Fitting a nanobody to an anti-sigma factor antagonist

The site on this anti-sigma factor antagonist, from an uncultured Sulfurovum species, posed a mixed chemical problem. Its largely helical surface set lysines and small hydroxyl-bearing residues beside hydrophobic side chains, so a binder had to cover greasy patches without stranding charges away from water. Every structure and binding outcome here came from computation, not experiment.

Target sequence: MTKITQVENSKQIIVDIKRKKLDVSNMKALKDDILKVIGEENHHLIINLKEVEFIDSSGLSVLISVFKHLKTLEGSLELSALNEQPIELLEITQLDKIFTITEASN

Starting nanobody: QVQLQESGGGLVQAGGSLRLSCKASGIDVSRVLMTWYRQAPGKERELVALIYLKNIIDTVDSVKGRFTISRDNVQNTVYLEMNNLKPEDTAVYYCNAFPVGLDIDYWGQGTQVTVSS

Computed backbone of the complex, before any changes:
């Protein structure tokens, strides 16, 4: 499940992920929801991962797909509020060099 | 210099198969994000499939189960195996390489795939 907030006076959308895990069981539905929100007009996306404690390779592949899609629209993707396991996964895969990441507050 | 050369396109009847190749030089396909895109006439370029590292793979829903992306690290080549082709798969297919940390996309010149009904 996701909560979607459009930031006033911008083309920026915030997507709050209301799941503890991003894995094969939910990533197709999440990918579909995110792509619909982007549509033709919303090209700057912030994904809030505060509640996400675990991401697997299926979850990563979707995040990469969303990133590449936004690049074709000359938009941007930011990941925010990452927990420990997602941070470690991005570092091991070097995807921390691709994604714009807002440091999680304590 | 980084160069990507696609091959394997052509004319095929619906239900048929093709295997596209993307031969890379100047870049190691096993260490960068490799993506196949396609662009049909009058349409926006769309992502078809991607592969990164050992097992980070995604395919667009419209081709899931029919197209498979793979990589041969010895030949430094990425493949797109396309089965059960449909007329809506008609497009120019492009290989893209995106080195992590450089924010630079490298593109091949594309290969035409035409699926007749």
């Amino acid at each position: 499940m996701t909560k979607i907030t459009q930031v006033e006076n911008s083309k920026q959308i915030i997507v709050d992920i209301k799941r503890k895990k991003l894995d094969v069981s939910n990533m197709k539905a999440l990918k579909d929801d995110i792509l619909k929100v982007i549509g033709e007009e919303n090209h700057h996306l912030i994904i809030n991962l505060k509640e996400v404690e675990f991401i697997d390779s299926s979850g990563l592949s979707v995040l990469i797909s969303v990133f590449k899609h936004l690049k074709t629209l000359e938009g941007s993707l930011e990941l925010s509020a990452l927990n420990e396991q997602p941070i470690e996964l991005l570092e091991i895969t070097q995807l921390d060099k691709i994604f714009t990441i807002t440091e999680a507050s304590n | 210099q980084v160069q990507l050369q696609e091959s394997g396109g052509g004319l095929v009847q619906a239900g048929g198969s093709l295997r596209l190749s993307c031969k890379a030089s100047g870049i190691d396909v096993s260490r960068v994000l490799m993506t196949w895109y396609r662009q049909a006439p009058g349409k926006e370029r769309e992502l078809v499939a991607l592969i990164y590292l050992k097992n980070i793979i995604d395919t667009v829903d419209s081709v899931k189960g029919r197209f498979t992306i793979s990589r041969d690290n010895v030949q430094n080549t990425v493949y797109l195996e396309m089965n059960n082709l449909k007329p809506e798969d008609t497009a120019v297919y492009y290989c893209n390489a995106f080195p992590v940390g450089l924010d630079i996309d490298y593109w091949g010149q594309g290969t035409q795939v035409t699926v007749s009904s």

Residues were numbered sequentially along each chain, without an antibody numbering scheme. Each candidate was built on the incumbent, the best design so far, and compared with it.

L50K gave a far poorer predicted binder. Leucine in the nanobody's CDR2 loop had rested against target I64 and S65, and with lysine the model found no reliable arrangement for the complex. Burying a charge beside an isoleucine was probably costly.

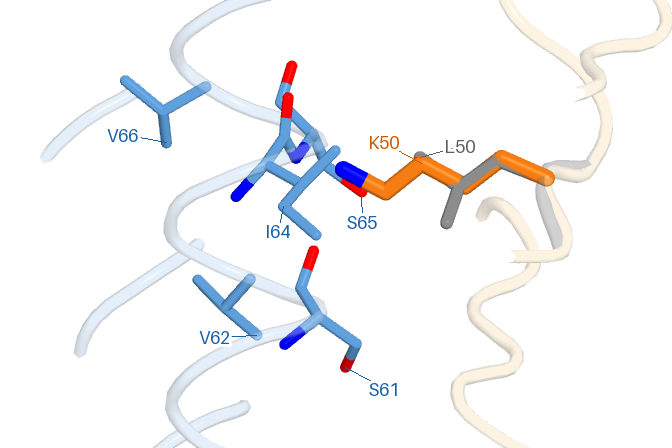
L50K overlaid on the earlier pose near target I64 and S65, with the old side chain gray, the new one orange and target residues blue. The close-ups each come from a single predicted structure, whose polar contacts are dashed; the text follows the consensus of the predictions, so the two can differ.

D105W made binding much less likely, by the model. This CDR3 aspartate had formed salt bridges with target K68 and K71. Tryptophan added bulk and removed the charge, and no dependable pose emerged.

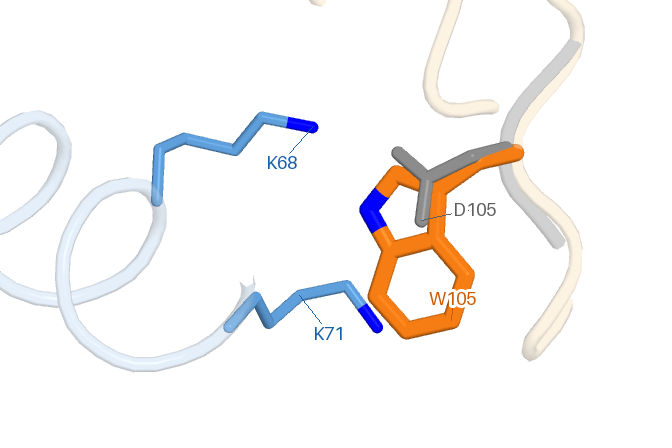
D105W overlaid on the earlier pose, with target K68 and K71.

F98L left predicted binding about level, and the incumbent stayed. The CDR3 phenylalanine had lain against target F67, K71 and I98, whereas leucine kept only I98. Binder D103 also lost its salt bridge to target K71, while binder T35 gained contact with target K68. The full ring was apparently dispensable.

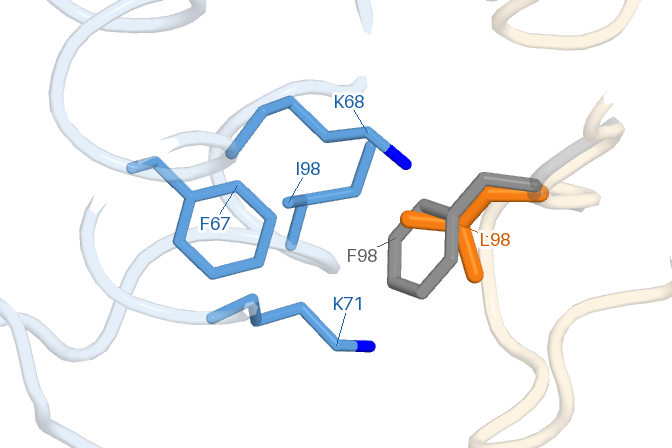
F98L beside target F67, K71 and I98.

F98V produced a poorer predicted binder. Valine merely grazed target K68 and, unlike leucine, missed I98. The binder also lost I57's backbone hydrogen bond to target S61 and, again, the D103 salt bridge, despite new contacts with target K68. The position seemed to need enough length to reach the hydrophobic patch.

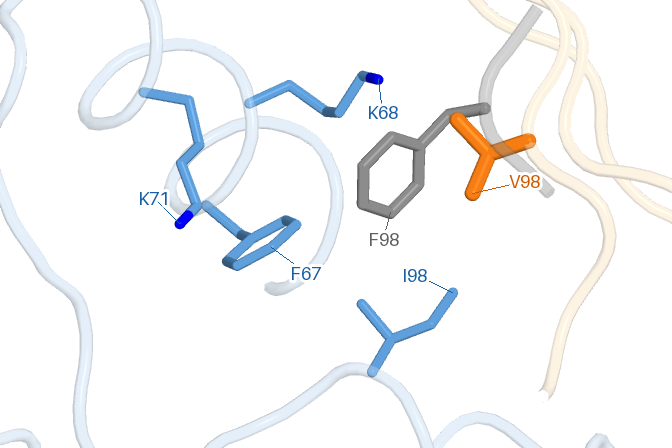
F98V beside target F67, K68 and I98.

With D105T, the nanobody was far less likely to bind, by the model. Threonine could not replace the salt bridges to target K68 and K71, and the pose became uncertain. Since a small polar residue fared like bulky tryptophan, lost charge was the likeliest common cause.

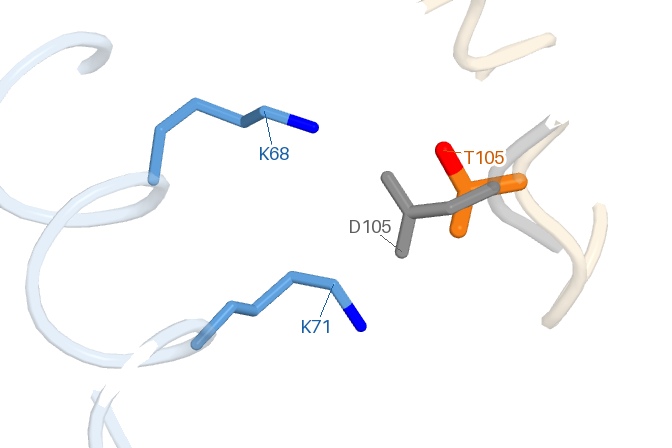
D105T overlaid on the earlier pose, with target K68 and K71.

D58Y+F98S+G101V+D103E was a much poorer predicted binder. In CDR2, tyrosine reduced D58's salt bridge with target K31 to a hydrogen bond and packing. In CDR3, serine abandoned the hydrophobic patch, valine found no lasting partner, and glutamate lost the bridge to target K71. No single mutation could be blamed.

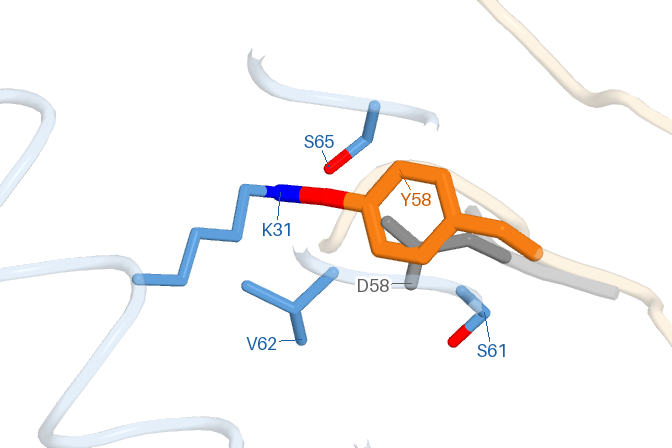
D58Y beside target K31, S61 and S65.

N55G+I57T+G101P+D103T also made binding far less likely, by the model. Binder N55 and G101 had only skimmed the target, but I57's backbone had bonded to target S61, and D103 had paired with target K71. Glycine and proline alter backbone flexibility, so loop shapes may have changed, but without a credible pose the cause remained open.

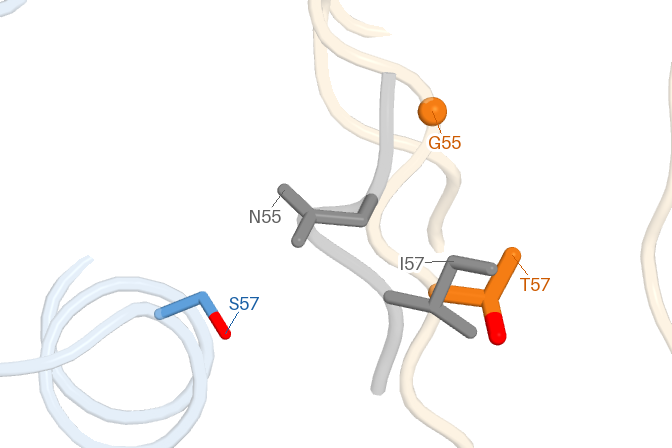
I57T and N55G overlaid on the earlier pose, with target S57.

N96Y yielded a far poorer predicted binder. The compact asparagine at the base of CDR3 had hydrogen-bonded to target K68. Tyrosine left the model unable to place the nanobody reliably, perhaps because its ring crowded a lysine already surrounded by binder side chains.

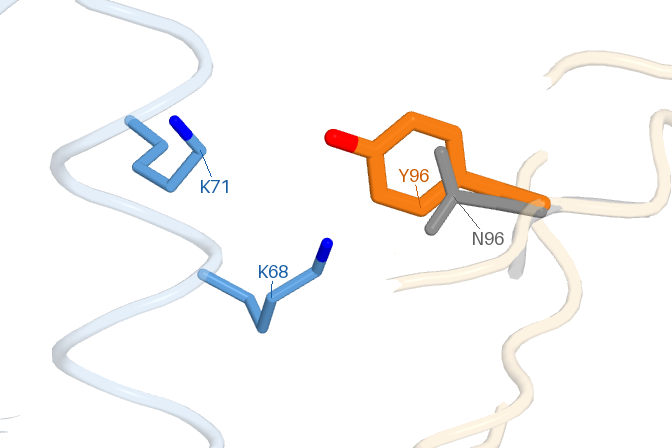
N96Y overlaid on the earlier pose, with target K68 and K71.

T59I was more likely to bind, by the model, and became the incumbent. Threonine and isoleucine at this CDR2 position both just brushed target K31, so the contacts did not explain the gain.

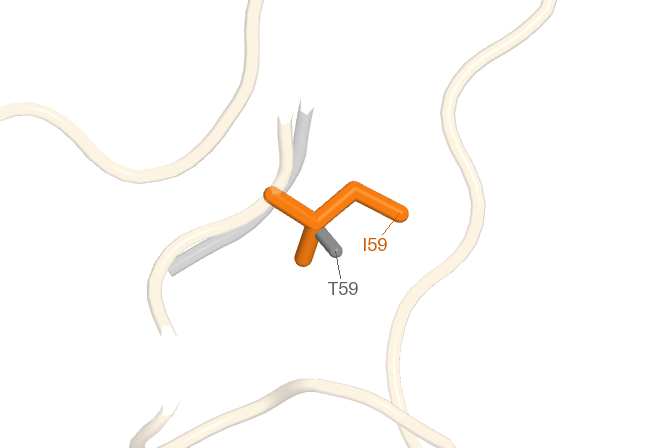
T59I, with no target residue close enough to be drawn.

Y52F made a much poorer predicted binder. The CDR2 tyrosine had hydrogen-bonded to the backbone of target T93 and leaned on T93 and L95. Phenylalanine kept only L95. Because the two residues differ by just a hydroxyl, that bond probably anchored the ring.

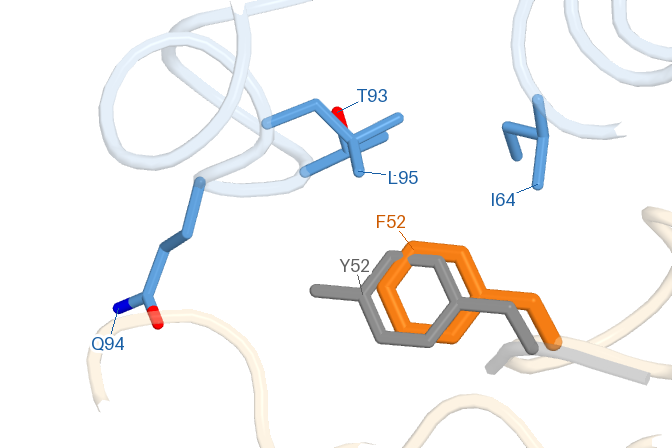
Y52F beside target T93 and L95.

After L53P, binding was far less likely, by the model. This CDR2 leucine had also covered target T93, and the proline variant had no trustworthy pose. Proline restricts the backbone and lacks an amide hydrogen, so it may have distorted the turn beside binder Y52.

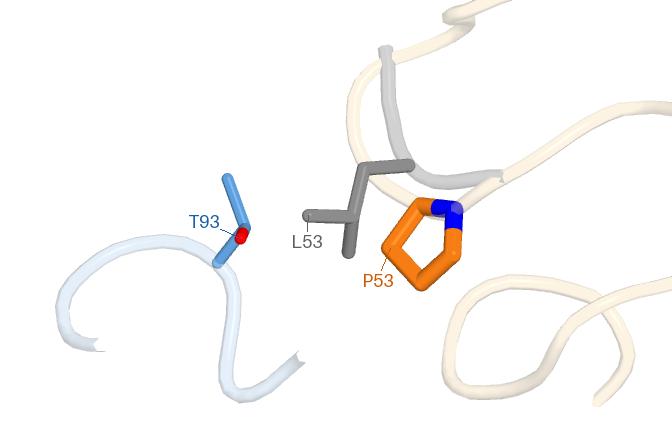
L53P overlaid on the earlier pose, with target T93.

D58Y alone was a poorer predicted binder. Aspartate's salt bridge to target K31 and hydrogen bond to target S65 gave way to packing against those residues and target S61. Binder D61 picked up a bridge to K31, while binder Y52 stopped packing against target T93. Added surface apparently did not repay the lost polar bonds.

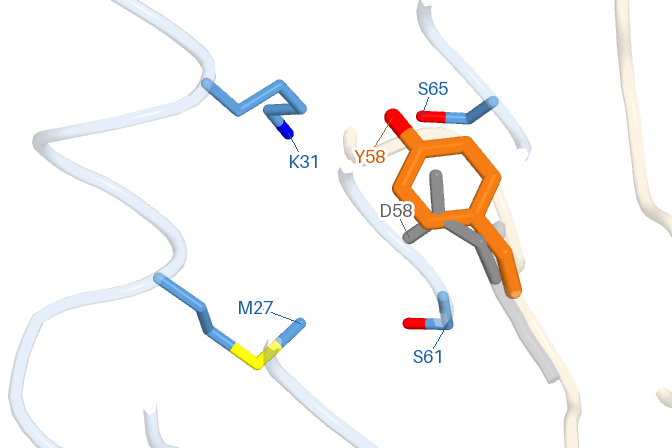
D58Y beside target M27, K31, S61 and S65.

I56L was about as likely to bind as the incumbent, by the model, and was not kept. In the incumbent, this CDR2 isoleucine touched target S61, whereas leucine reached target S57, L60 and I64. Binder Y52 lost its packing against target T93, possibly offsetting the new hydrophobic contact.

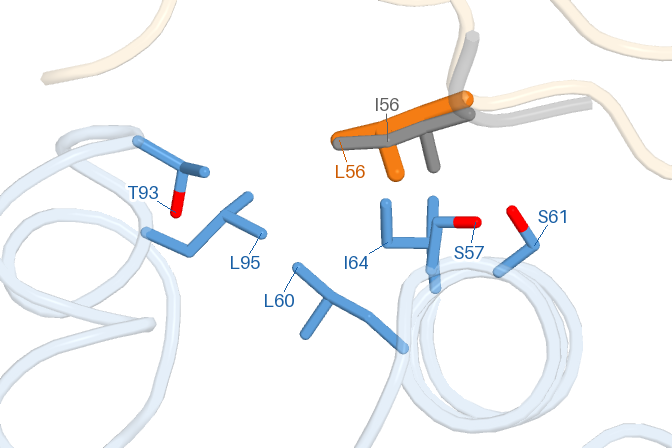
I56L beside target S57, L60, S61 and I64.

S30P+I56L+V100I+G101P gave a better predicted binder, and all four mutations were carried forward. Binder L56 again reached target S57, L60 and I64. In CDR3, I100 kept valine's contacts with target Q94 and I98 but not K97, which P101 grazed as glycine had. Position 30 in CDR1 had no consistent partner before or after. The prolines may have steadied their loops, but none of the mutations could take sole credit.

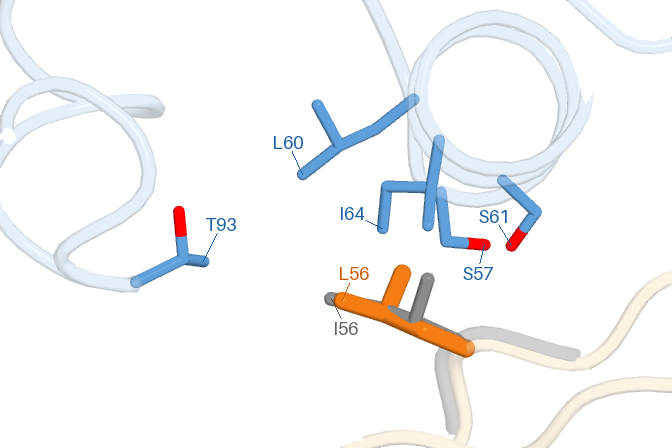
I56L beside target S57, L60 and I64.

L33K+N55P+D58E+F98G was far less likely to bind, by the model, and had no settled pose. Lysine put a positive charge where CDR1's leucine had met target I64 and K68. Proline constrained a peripheral CDR2 position, glutamate lengthened the partner of target K31, and glycine stripped CDR3 of its ring. Their effects could not be separated.

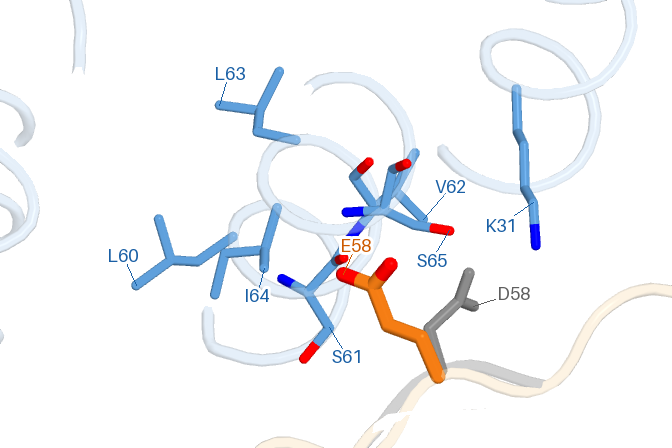
D58E overlaid on the earlier pose near target K31, S61 and S65.

D103G made a better predicted binder and became the incumbent. Glycine gave up a salt bridge to target K71 and hardly touched that lysine, so the contacts did not account for the improvement. Binder D105 still paired with K71, perhaps making D103 redundant, and glycine may have eased the loop's shape.

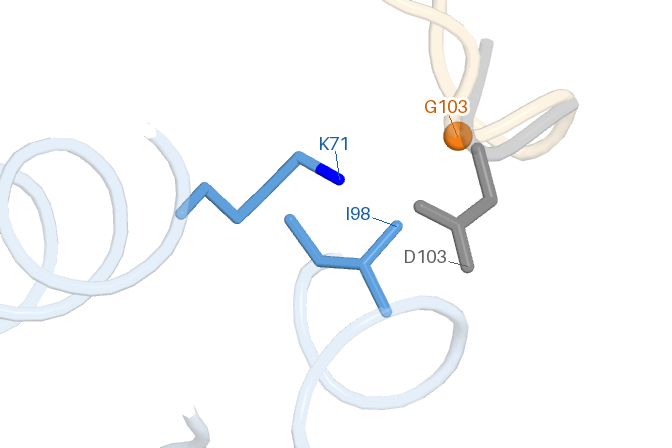
D103G beside target K71 and I98.

Y52R+L56F+I57R+I59A produced a far poorer predicted binder, with no convincing pose. These CDR2 mutations removed the tyrosine bonded to target T93, enlarged the residue against target L60 and I64, and reduced I59 to a methyl group. They also brought two arginines toward a lysine-rich surface. Losing the tyrosine was a plausible cause, given Y52F, but was not isolated here.

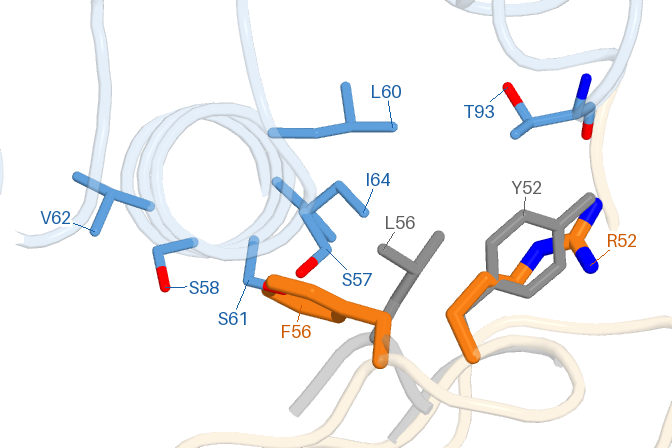
L56F and Y52R overlaid on the earlier pose near target L60, I64 and T93.

The best design overall carried S30P+I56L+T59I+V100I+G101P+D103G. It was a far better predicted binder than the starting nanobody, and its interface was modelled with confidence.

Final nanobody: QVQLQESGGGLVQAGGSLRLSCKASGIDVPRVLMTWYRQAPGKERELVALIYLKNLIDIVDSVKGRFTISRDNVQNTVYLEMNNLKPEDTAVYYCNAFPIPLGIDYWGQGTQVTVSS

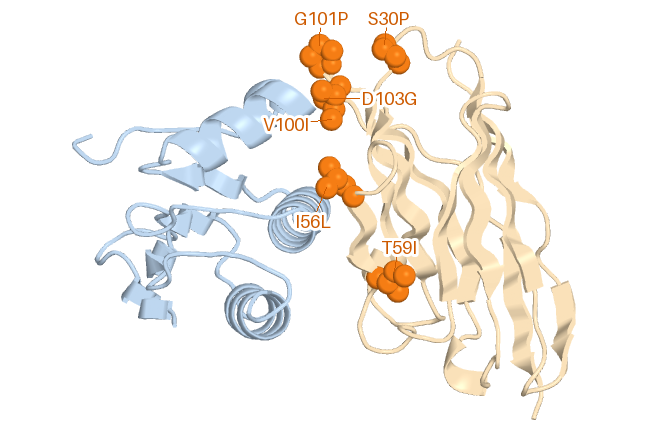
The whole final complex, with the target pale blue, the binder pale orange and side chains that differ from the start as orange spheres.

For this target, the predictions favored hydrophobic cover framed by specific polar bonds. Binder L33, L50 and L56 surrounded target I64, while Y52 and L53 covered target T93, with the tyrosine hydroxyl bonded to its backbone. Binder position 98 needed a hydrophobic side chain long enough to reach target I98, either phenylalanine or leucine. The target's lysines were best met by binder D105 at K68 and K71, compact N96 at K68, and D58 at K31.

The predictions also favored isoleucine at binder position 59, glycine at 103 and, as a group, P30, L56, I100 and P101. They argued against lysine at 50, phenylalanine at 52, proline at 53, tyrosine at 58 or 96, valine at 98, and losing the charge at 105. Not every salt bridge was worth keeping: the modelled interface gained by giving up the one from binder D103.